User: The target is a beta family protein from Gammaproteobacteria, and the binder is a 63-residue minibinder.
Target sequence: MSQHQYYPQLKWKPAEYESLMLLDQTTLSGFTPIITIPDIDWDYENECYKKSLSSYLSDFGINLAASWKANRPVLLDVKYLDKHGSSRHHPLDMCIQDARVNGKEIIPVVSPAYSQTIYMLFNAT
Starting binder sequence: QDVVLVKSEKRKDKDGNTIKFFFAYSKRSGRYLLLKLVQKKDKDGNTRVLSLSFFFDDDFFFQ

Predicted structure:
Amino acid sequence: MSQHQYYPQLKWKPAEYESLMLLDQTTLSGFTPIITIPDIDWDYENECYKKSLSSYLSDFGINLAASWKANRPVLLDVKYLDKHGSSRHHPLDMCIQDARVNGKEIIPVVSPAYSQTIYMLFNAT
Amino acid sequence: QDVVLVKSEKRKDKDGNTIKFFFAYSKRSGRYLLLKLVQKKDKDGNTRVLSLSFFFDDDFFFQ
């Protein structure tokens, strides 16, 4: 019970995830972040999302590798992006593949509110 | 490096936990940040993180 790992919530925003670079390896061994990617901003003037899903996530793996220096996975929650995905272009799969290309592993946070597509992609690894 | 460390401090709280403060500048956000880390050693000597907090903008100015 007293040995439980600490799981801080961290939003995928530059100021938050880049701060992980400040931490030494001893500190990094003492927690595992749950990273939540915020929804793409809505452009009220143009009545559309400000970015495509691909553009929004294009640097995820590079930035994760630069910021999370531990050799352990992070937990990733893409619940706010599920609505932008399809079976071929789901945000979770995009992040997992991009992280792996950059030498980082993801443990997805699965929620009952996720679409069946995200569940199928998680199990098809 | 997109984050530049400006200053760091370390102290103990009343329970003997280690509190570390990192004051830094984020080049990508154009903002200062303060990272507050609270940690302790468990009975096996392993580091356990009790709290990790992020503060931005004028929230850093405490004297």
Every structure and every verdict on binding here comes from computation, not from a laboratory measurement. Trial 1 makes three edits to the starting design, which is the first parent sequence: Q1Y in the N-terminal loop, L37Q in strand 3 and R48T in strand 4. What happens?

Model: The trio is predicted to bind worse, so the parent sequence stays as it is. Beforehand, the binder's L37 rests against the target's T27, R48 hydrogen-bonds to the target's Q3, and Q1 only grazes M21. With the edits, the model no longer settles on a reliable placement, so there are no new contacts to compare. L37Q does put a polar side chain where a greasy one sat, and R48T removes a positive charge, but the trial cannot say which edit does the harm.

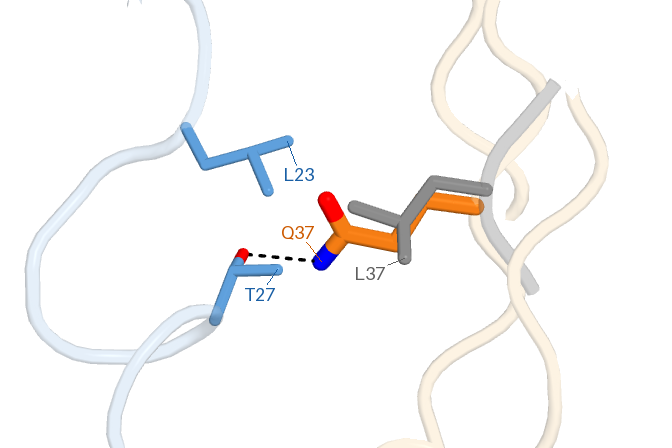
Close-up of L37Q, with the old side chain in gray, the new one in orange and the target's L23 and T27 in blue. Each close-up shows one of several predicted models, with close polar atoms joined by dashes; the text counts only contacts that most of the models share.

User: Trial 2 is a single edit in strand 4, V49G. What does V49 do, and what does glycine change?

Model: V49G is predicted to be deleterious, and V49 stays. In the parent sequence, V49 nestles against the target's Y6, G30 and F31, while its backbone pairs with the backbone of G30. The glycine version has no dependable modelled placement. A likely reason is that glycine has no side chain to offer the nonpolar surface around F31.

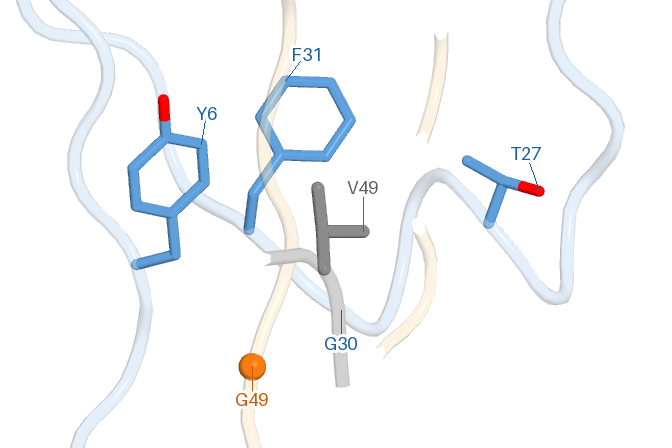
Close-up of V49G, laid onto the earlier design's pose, with the target's Y6, T27, G30 and F31.

User: Trial 3 is F55E, also in strand 4. Does F55 touch the target at all?

Model: Not steadily, and neither does E55, yet the edit brings a large predicted gain. F55E is carried forward into the parent sequence. The changes appear elsewhere: the binder's V3 moves from the target's E18 to M21, R28 gains a contact with A66, and S29 now hydrogen-bonds to E18. D2 is no longer held near E18, which carries the same negative charge, though L5 loses L22. These shifts accompany the gain, but nothing at position 55 itself explains it.

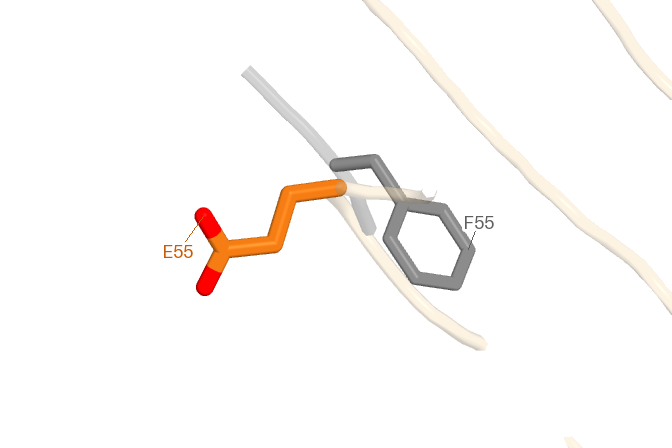
Close-up of F55E, where no target residue is close enough to be drawn.

User: Trial 4 combines F22Y in strand 2 with T47I and F54G in strand 4. How does the set fare?

Model: Together the edits are predicted to bind better, and all three join the parent sequence. Y22 keeps F22's contact with the target's L22, and I47 keeps T47's contact with T26. The biggest local change is at 54: F54 lies against L10, E16 and S19, whereas G54 has only a backbone hydrogen bond to E16. Nearby, L5 regains L22, R28 regains E18 and L33 regains S19, while R31 gives up P14 and A15. Perhaps losing the bulky ring lets the neighbours sit closer, but the three edits are not separated here.

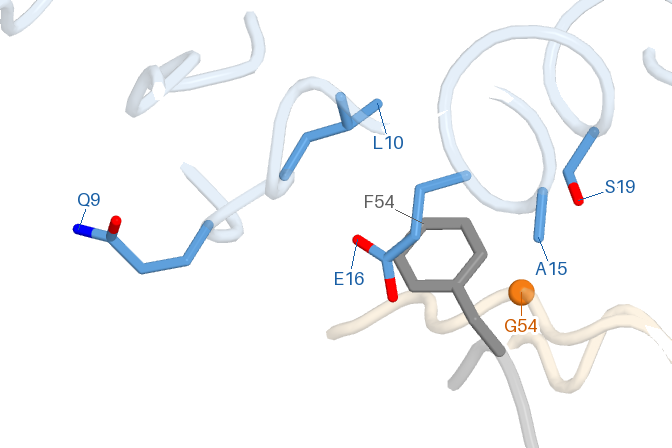
Close-up of F54G, with the target's Q9, L10, A15, E16 and S19.

User: Trial 5 is S29Y, in the loop after strand 2. Serine is small and tyrosine is large and aromatic. Which does the site prefer?

Model: Serine: S29Y is predicted to diminish binding, so S29 remains. S29 makes a hydrogen bond to the target's E18. Y29 finds contacts of its own, lying against P14 and E18 and hydrogen-bonding to Y17. In exchange, the binder's Y22 loses L22, and R28 loses both E18 and M21. The larger side chain may simply crowd its neighbours, so its new contacts don't make up for theirs.

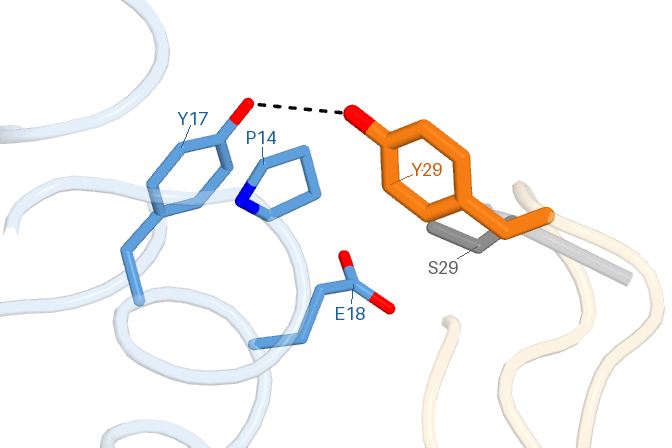
Close-up of S29Y, with the target's P14, Y17 and E18.

User: Trial 6 is R48I in strand 4. Position 48 lies near the target's Y6. Does a greasy side chain suit it?

Model: The edit is predicted to destabilize the complex, and R48 is kept. Both R48 and I48 rest against Y6, so that contact doesn't tell them apart. V49 even gains G30, although Y22 loses L22. What isoleucine clearly lacks is arginine's positive charge and hydrogen-bonding ability, which may matter here, but the contacts leave much of the loss unexplained.

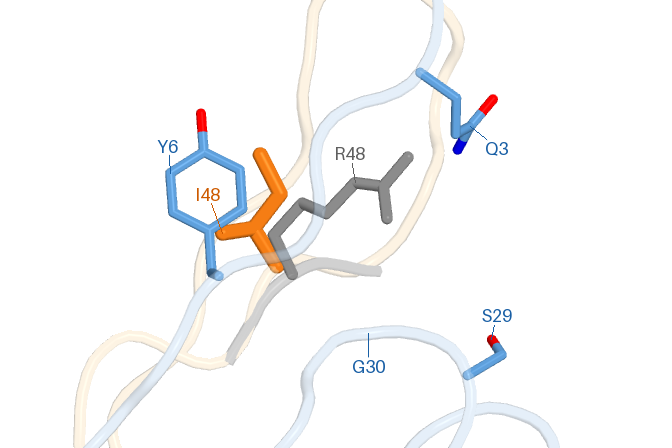
Close-up of R48I, with the target's Q3, Y6, S29 and G30.

User: Trial 7 is S51Y, again in strand 4. Does a large aromatic ring help at 51?

Model: It is predicted to be neutral, so the parent sequence doesn't change. S51 only skims the target's P8, and so does Y51. The ring finds no firmer hold, which fits a position at the margin of the interface.

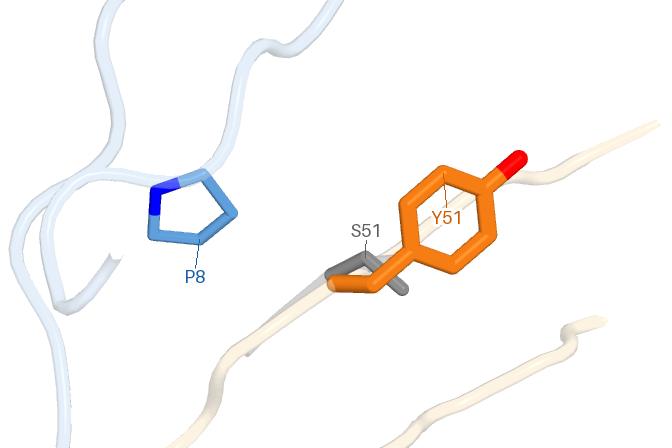
Close-up of S51Y, with the target's P8.

User: Trial 8 returns to position 55 with E55K, which swaps a negative charge for a positive one. Does the sign matter?

Model: Apparently not: the edit is predicted to make no real difference, and E55 stays. Either side chain comes only marginally near the target's A15, though L33 loses S19 in the lysine version. Since F55E brings a large gain and E55K leaves it intact, a charged, water-loving side chain seems to be what suits this position, whichever charge it carries.

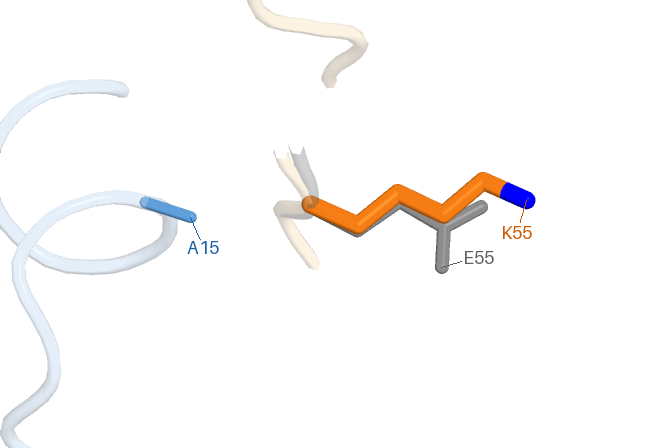
Close-up of E55K, with the target's A15.

User: Trial 9 makes three edits: L37I and K40I in strand 3, and I47M in strand 4. What do they do together?

Model: They are predicted to bind worse as a set, and none is carried forward. I37 still reaches the target's L23. K40 both hydrogen-bonds to Y6 and lies against it, while I40 keeps only the nonpolar contact. I47 sits against T26, but M47 merely brushes G30. R48 picks up G30 as well. The lost hydrogen bond and the lost T26 contact are both plausible causes, and the trial can't choose between them.

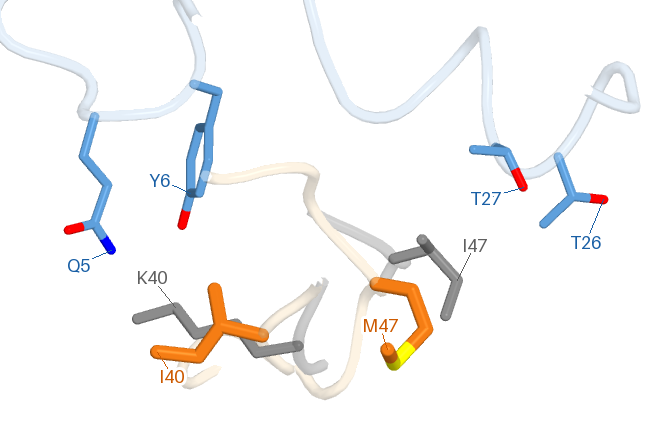
Close-up of K40I and I47M, with the target's Q5, Y6, T26 and T27.

User: Trial 10 also has three edits: R28Q in the loop after strand 2, plus R48M and L52F in strand 4. Does the bigger ring at 52 find more to touch?

Model: It does, yet the set is predicted to bind worse, and the parent sequence holds. L52 touches the target's L10, while F52 reaches P8, L10, L20 and F31. Meanwhile, R28 gives up its hydrogen bond to N63 and its firm contacts with E18 and M21, leaving Q28 with only slight ones. M48 still lies against Y6. Losing the positive charge beside E18 may outweigh the extra greasy contact, but the edits aren't tested apart.

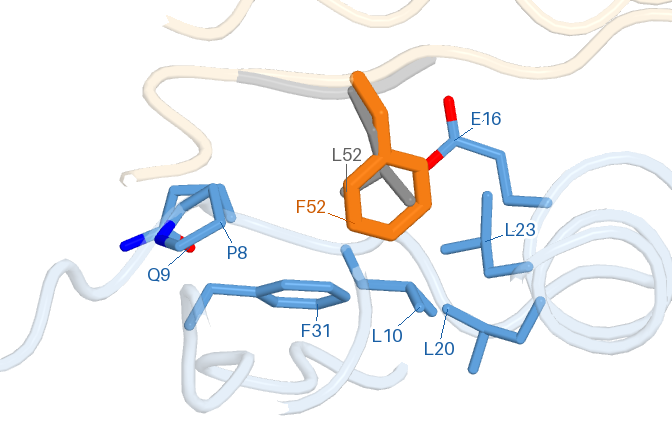
Close-up of L52F, with the target's P8, Q9, L10, E16, L20, L23 and F31.

User: Trial 11 is R48N. Asparagine is polar but uncharged and shorter. Is polarity enough at 48?

Model: It seems not: R48N is a predicted loss, and arginine stays. N48 still contacts the target's Y6, L37 gains L23 and V49 gains G30, while I47 loses T26. Isoleucine and asparagine each do worse alone, and threonine and methionine do worse in company. All four lack arginine's positive charge, so that is a reasonable suspect, though the contacts don't prove it.

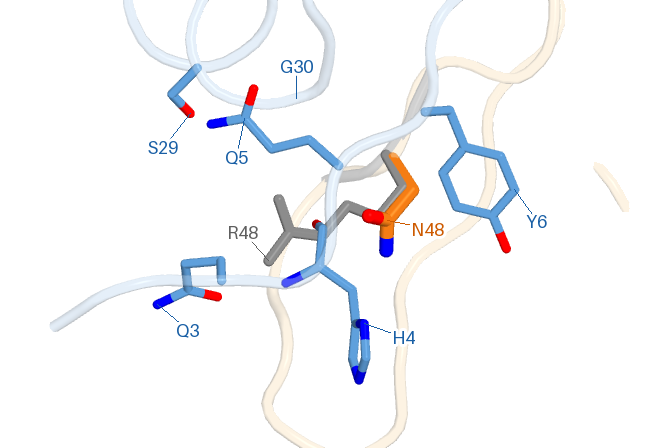
Close-up of R48N, with the target's Q3, H4, Q5, Y6, S29 and G30.

User: Trial 12 is L35A in strand 3, which trims a side chain lying against the target's S19 and L22. What follows?

Model: The edit is predicted to boost binding, and A35 enters the parent sequence. A35 itself has only faint contact with S19 and L22. Around it, L37 now meets L23 and T27, and L52 trades L10 for S19. There are costs too, as R28 loses M21 and L33 loses S19. One inference is that a smaller side chain here gives its neighbours room to settle better.

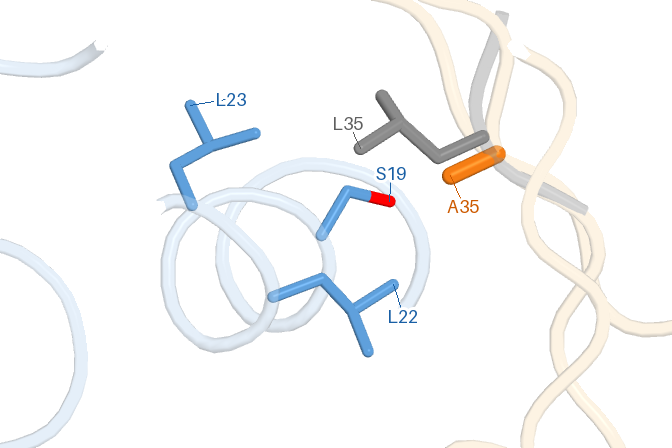
Close-up of L35A, with the target's S19, L22 and L23.

User: Trial 13 is G54M, which puts a long, greasy side chain where the glycine now sits. Does it fill a gap?

Model: It makes contacts, but it brings a large predicted loss, so G54 stays. G54 lies just at the edge of the target's K13, A15, E16 and S19, while M54 presses against E16, S19 and L20. The whole binder shifts in the model: V3 gains E18 and V49 gains Y6 and G30, but R28 loses E18, L37 loses L23 and R48 loses Y6. Bulk at 54 probably pushes the binder out of its better placement.

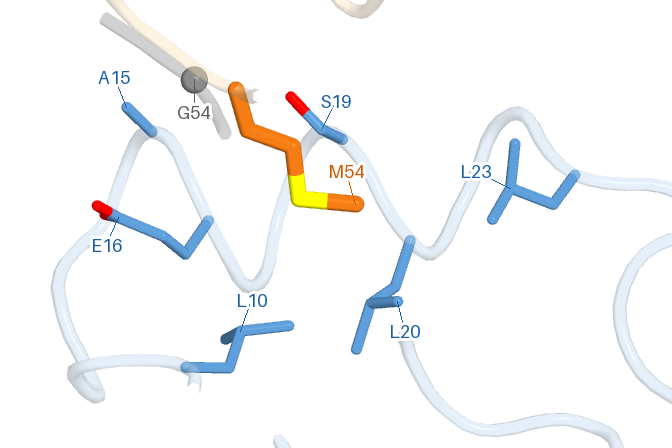
Close-up of G54M, with the target's L10, A15, E16, S19, L20 and L23.

User: Trial 14 is R28G, which tests the loop arginine on its own. How much does it matter?

Model: Enough that its removal is predicted to be deleterious, so R28 is retained. R28 sits against the target's E18 and hydrogen-bonds to N63, whereas G28 has no steady contact at all. Opposite charges attract, so losing arginine beside the glutamate is a likely part of the cost.

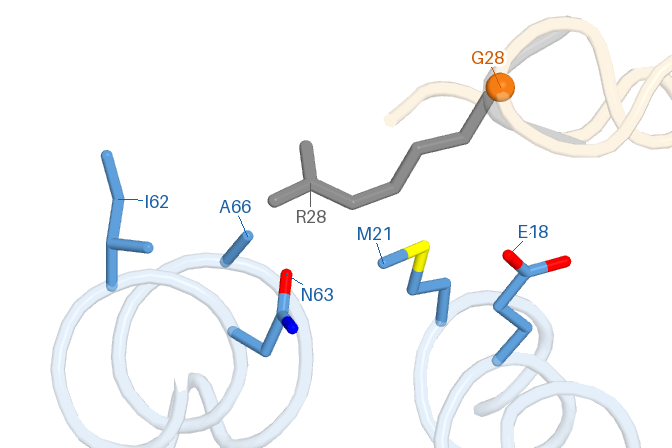
Close-up of R28G, with the target's E18, M21, I62, N63 and A66.

User: Trial 15 is F56Q, near the end of strand 4. Can a polar side chain stand in for this phenylalanine?

Model: Not according to the model, which gives a large predicted loss; F56 stays. F56 covers the target's P14 and A15, while Q56 keeps only A15. R28 also loses E18, and L33 loses A15. Glutamine is a poorer match than an aromatic ring for this nonpolar patch.

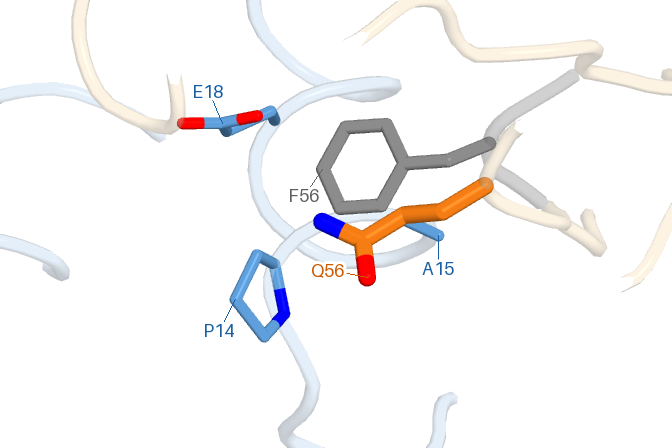
Close-up of F56Q, with the target's P14, A15 and E18.

User: Trial 16 is L33V in strand 3, a small trim from one greasy side chain to another. Is it tolerated?

Model: No, it is predicted to bind far worse, and L33 stays. L33 rests against the target's A15 and E18, but the shorter V33 hardly reaches either. R28 swaps E18 for A66 as well. Here, size seems to matter as well as greasiness.

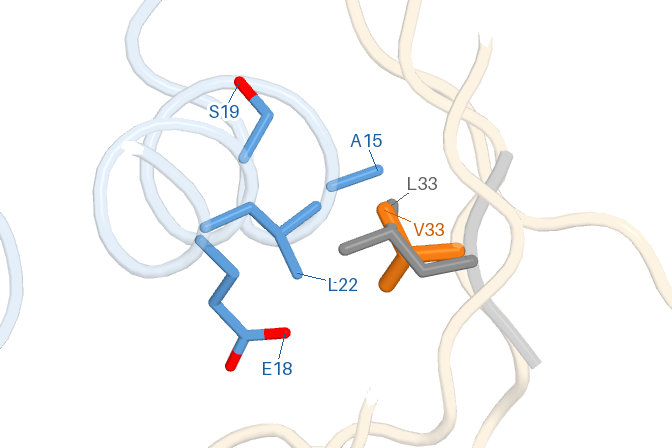
Close-up of L33V, with the target's A15, E18, S19 and L22.

User: Which sequence is the overall best, then?

Model: It is the parent sequence from the L35A trial, which carries F22Y, L35A, T47I, F54G and F55E. It is predicted to bind far better than the starting design, with a confidently modelled interface.
Final binder sequence: QDVVLVKSEKRKDKDGNTIKFYFAYSKRSGRYLLAKLVQKKDKDGNIRVLSLSGEFDDDFFFQ

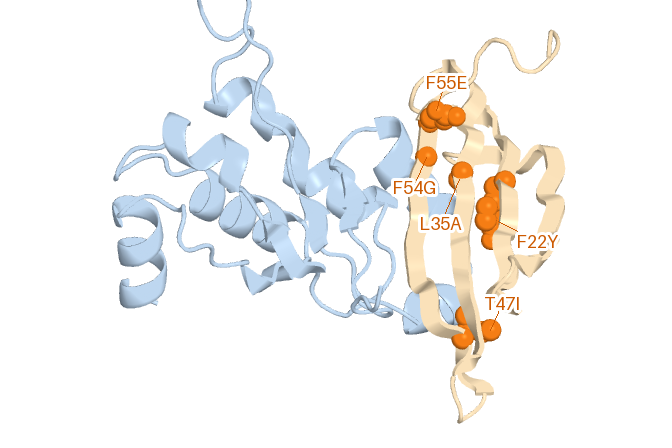
The whole final complex, with the target in pale blue, the binder in pale orange and the side chains that differ from the start as orange spheres.

User: What does this target want from a binder?

Model: The predictions favor a greasy core with well-placed positive charge. L33 and F56 cover the target's A15, with F56 also on P14, and both should keep their size and nonpolar character. V49 should keep its side chain against F31 while its backbone pairs with G30. V3 and Y22 meet L22, and L37 meets L23 and T27, though the edits at 22 and 37 are only tested in company.

Arginine is favored at 28, beside E18 and N63, and at 48, near Y6 and G30, where every replacement tried does worse, alone or in a set. S29 should stay small and keep its hydrogen bond to E18.

Avoid bulk at 54, where methionine costs a great deal, and prefer alanine to leucine at 35. At 55, choose a charged residue over phenylalanine. Position 51 is forgiving. Above all, don't judge an edit by its own new contacts: Y29 and M54 both gain some, and both are predicted to weaken the complex.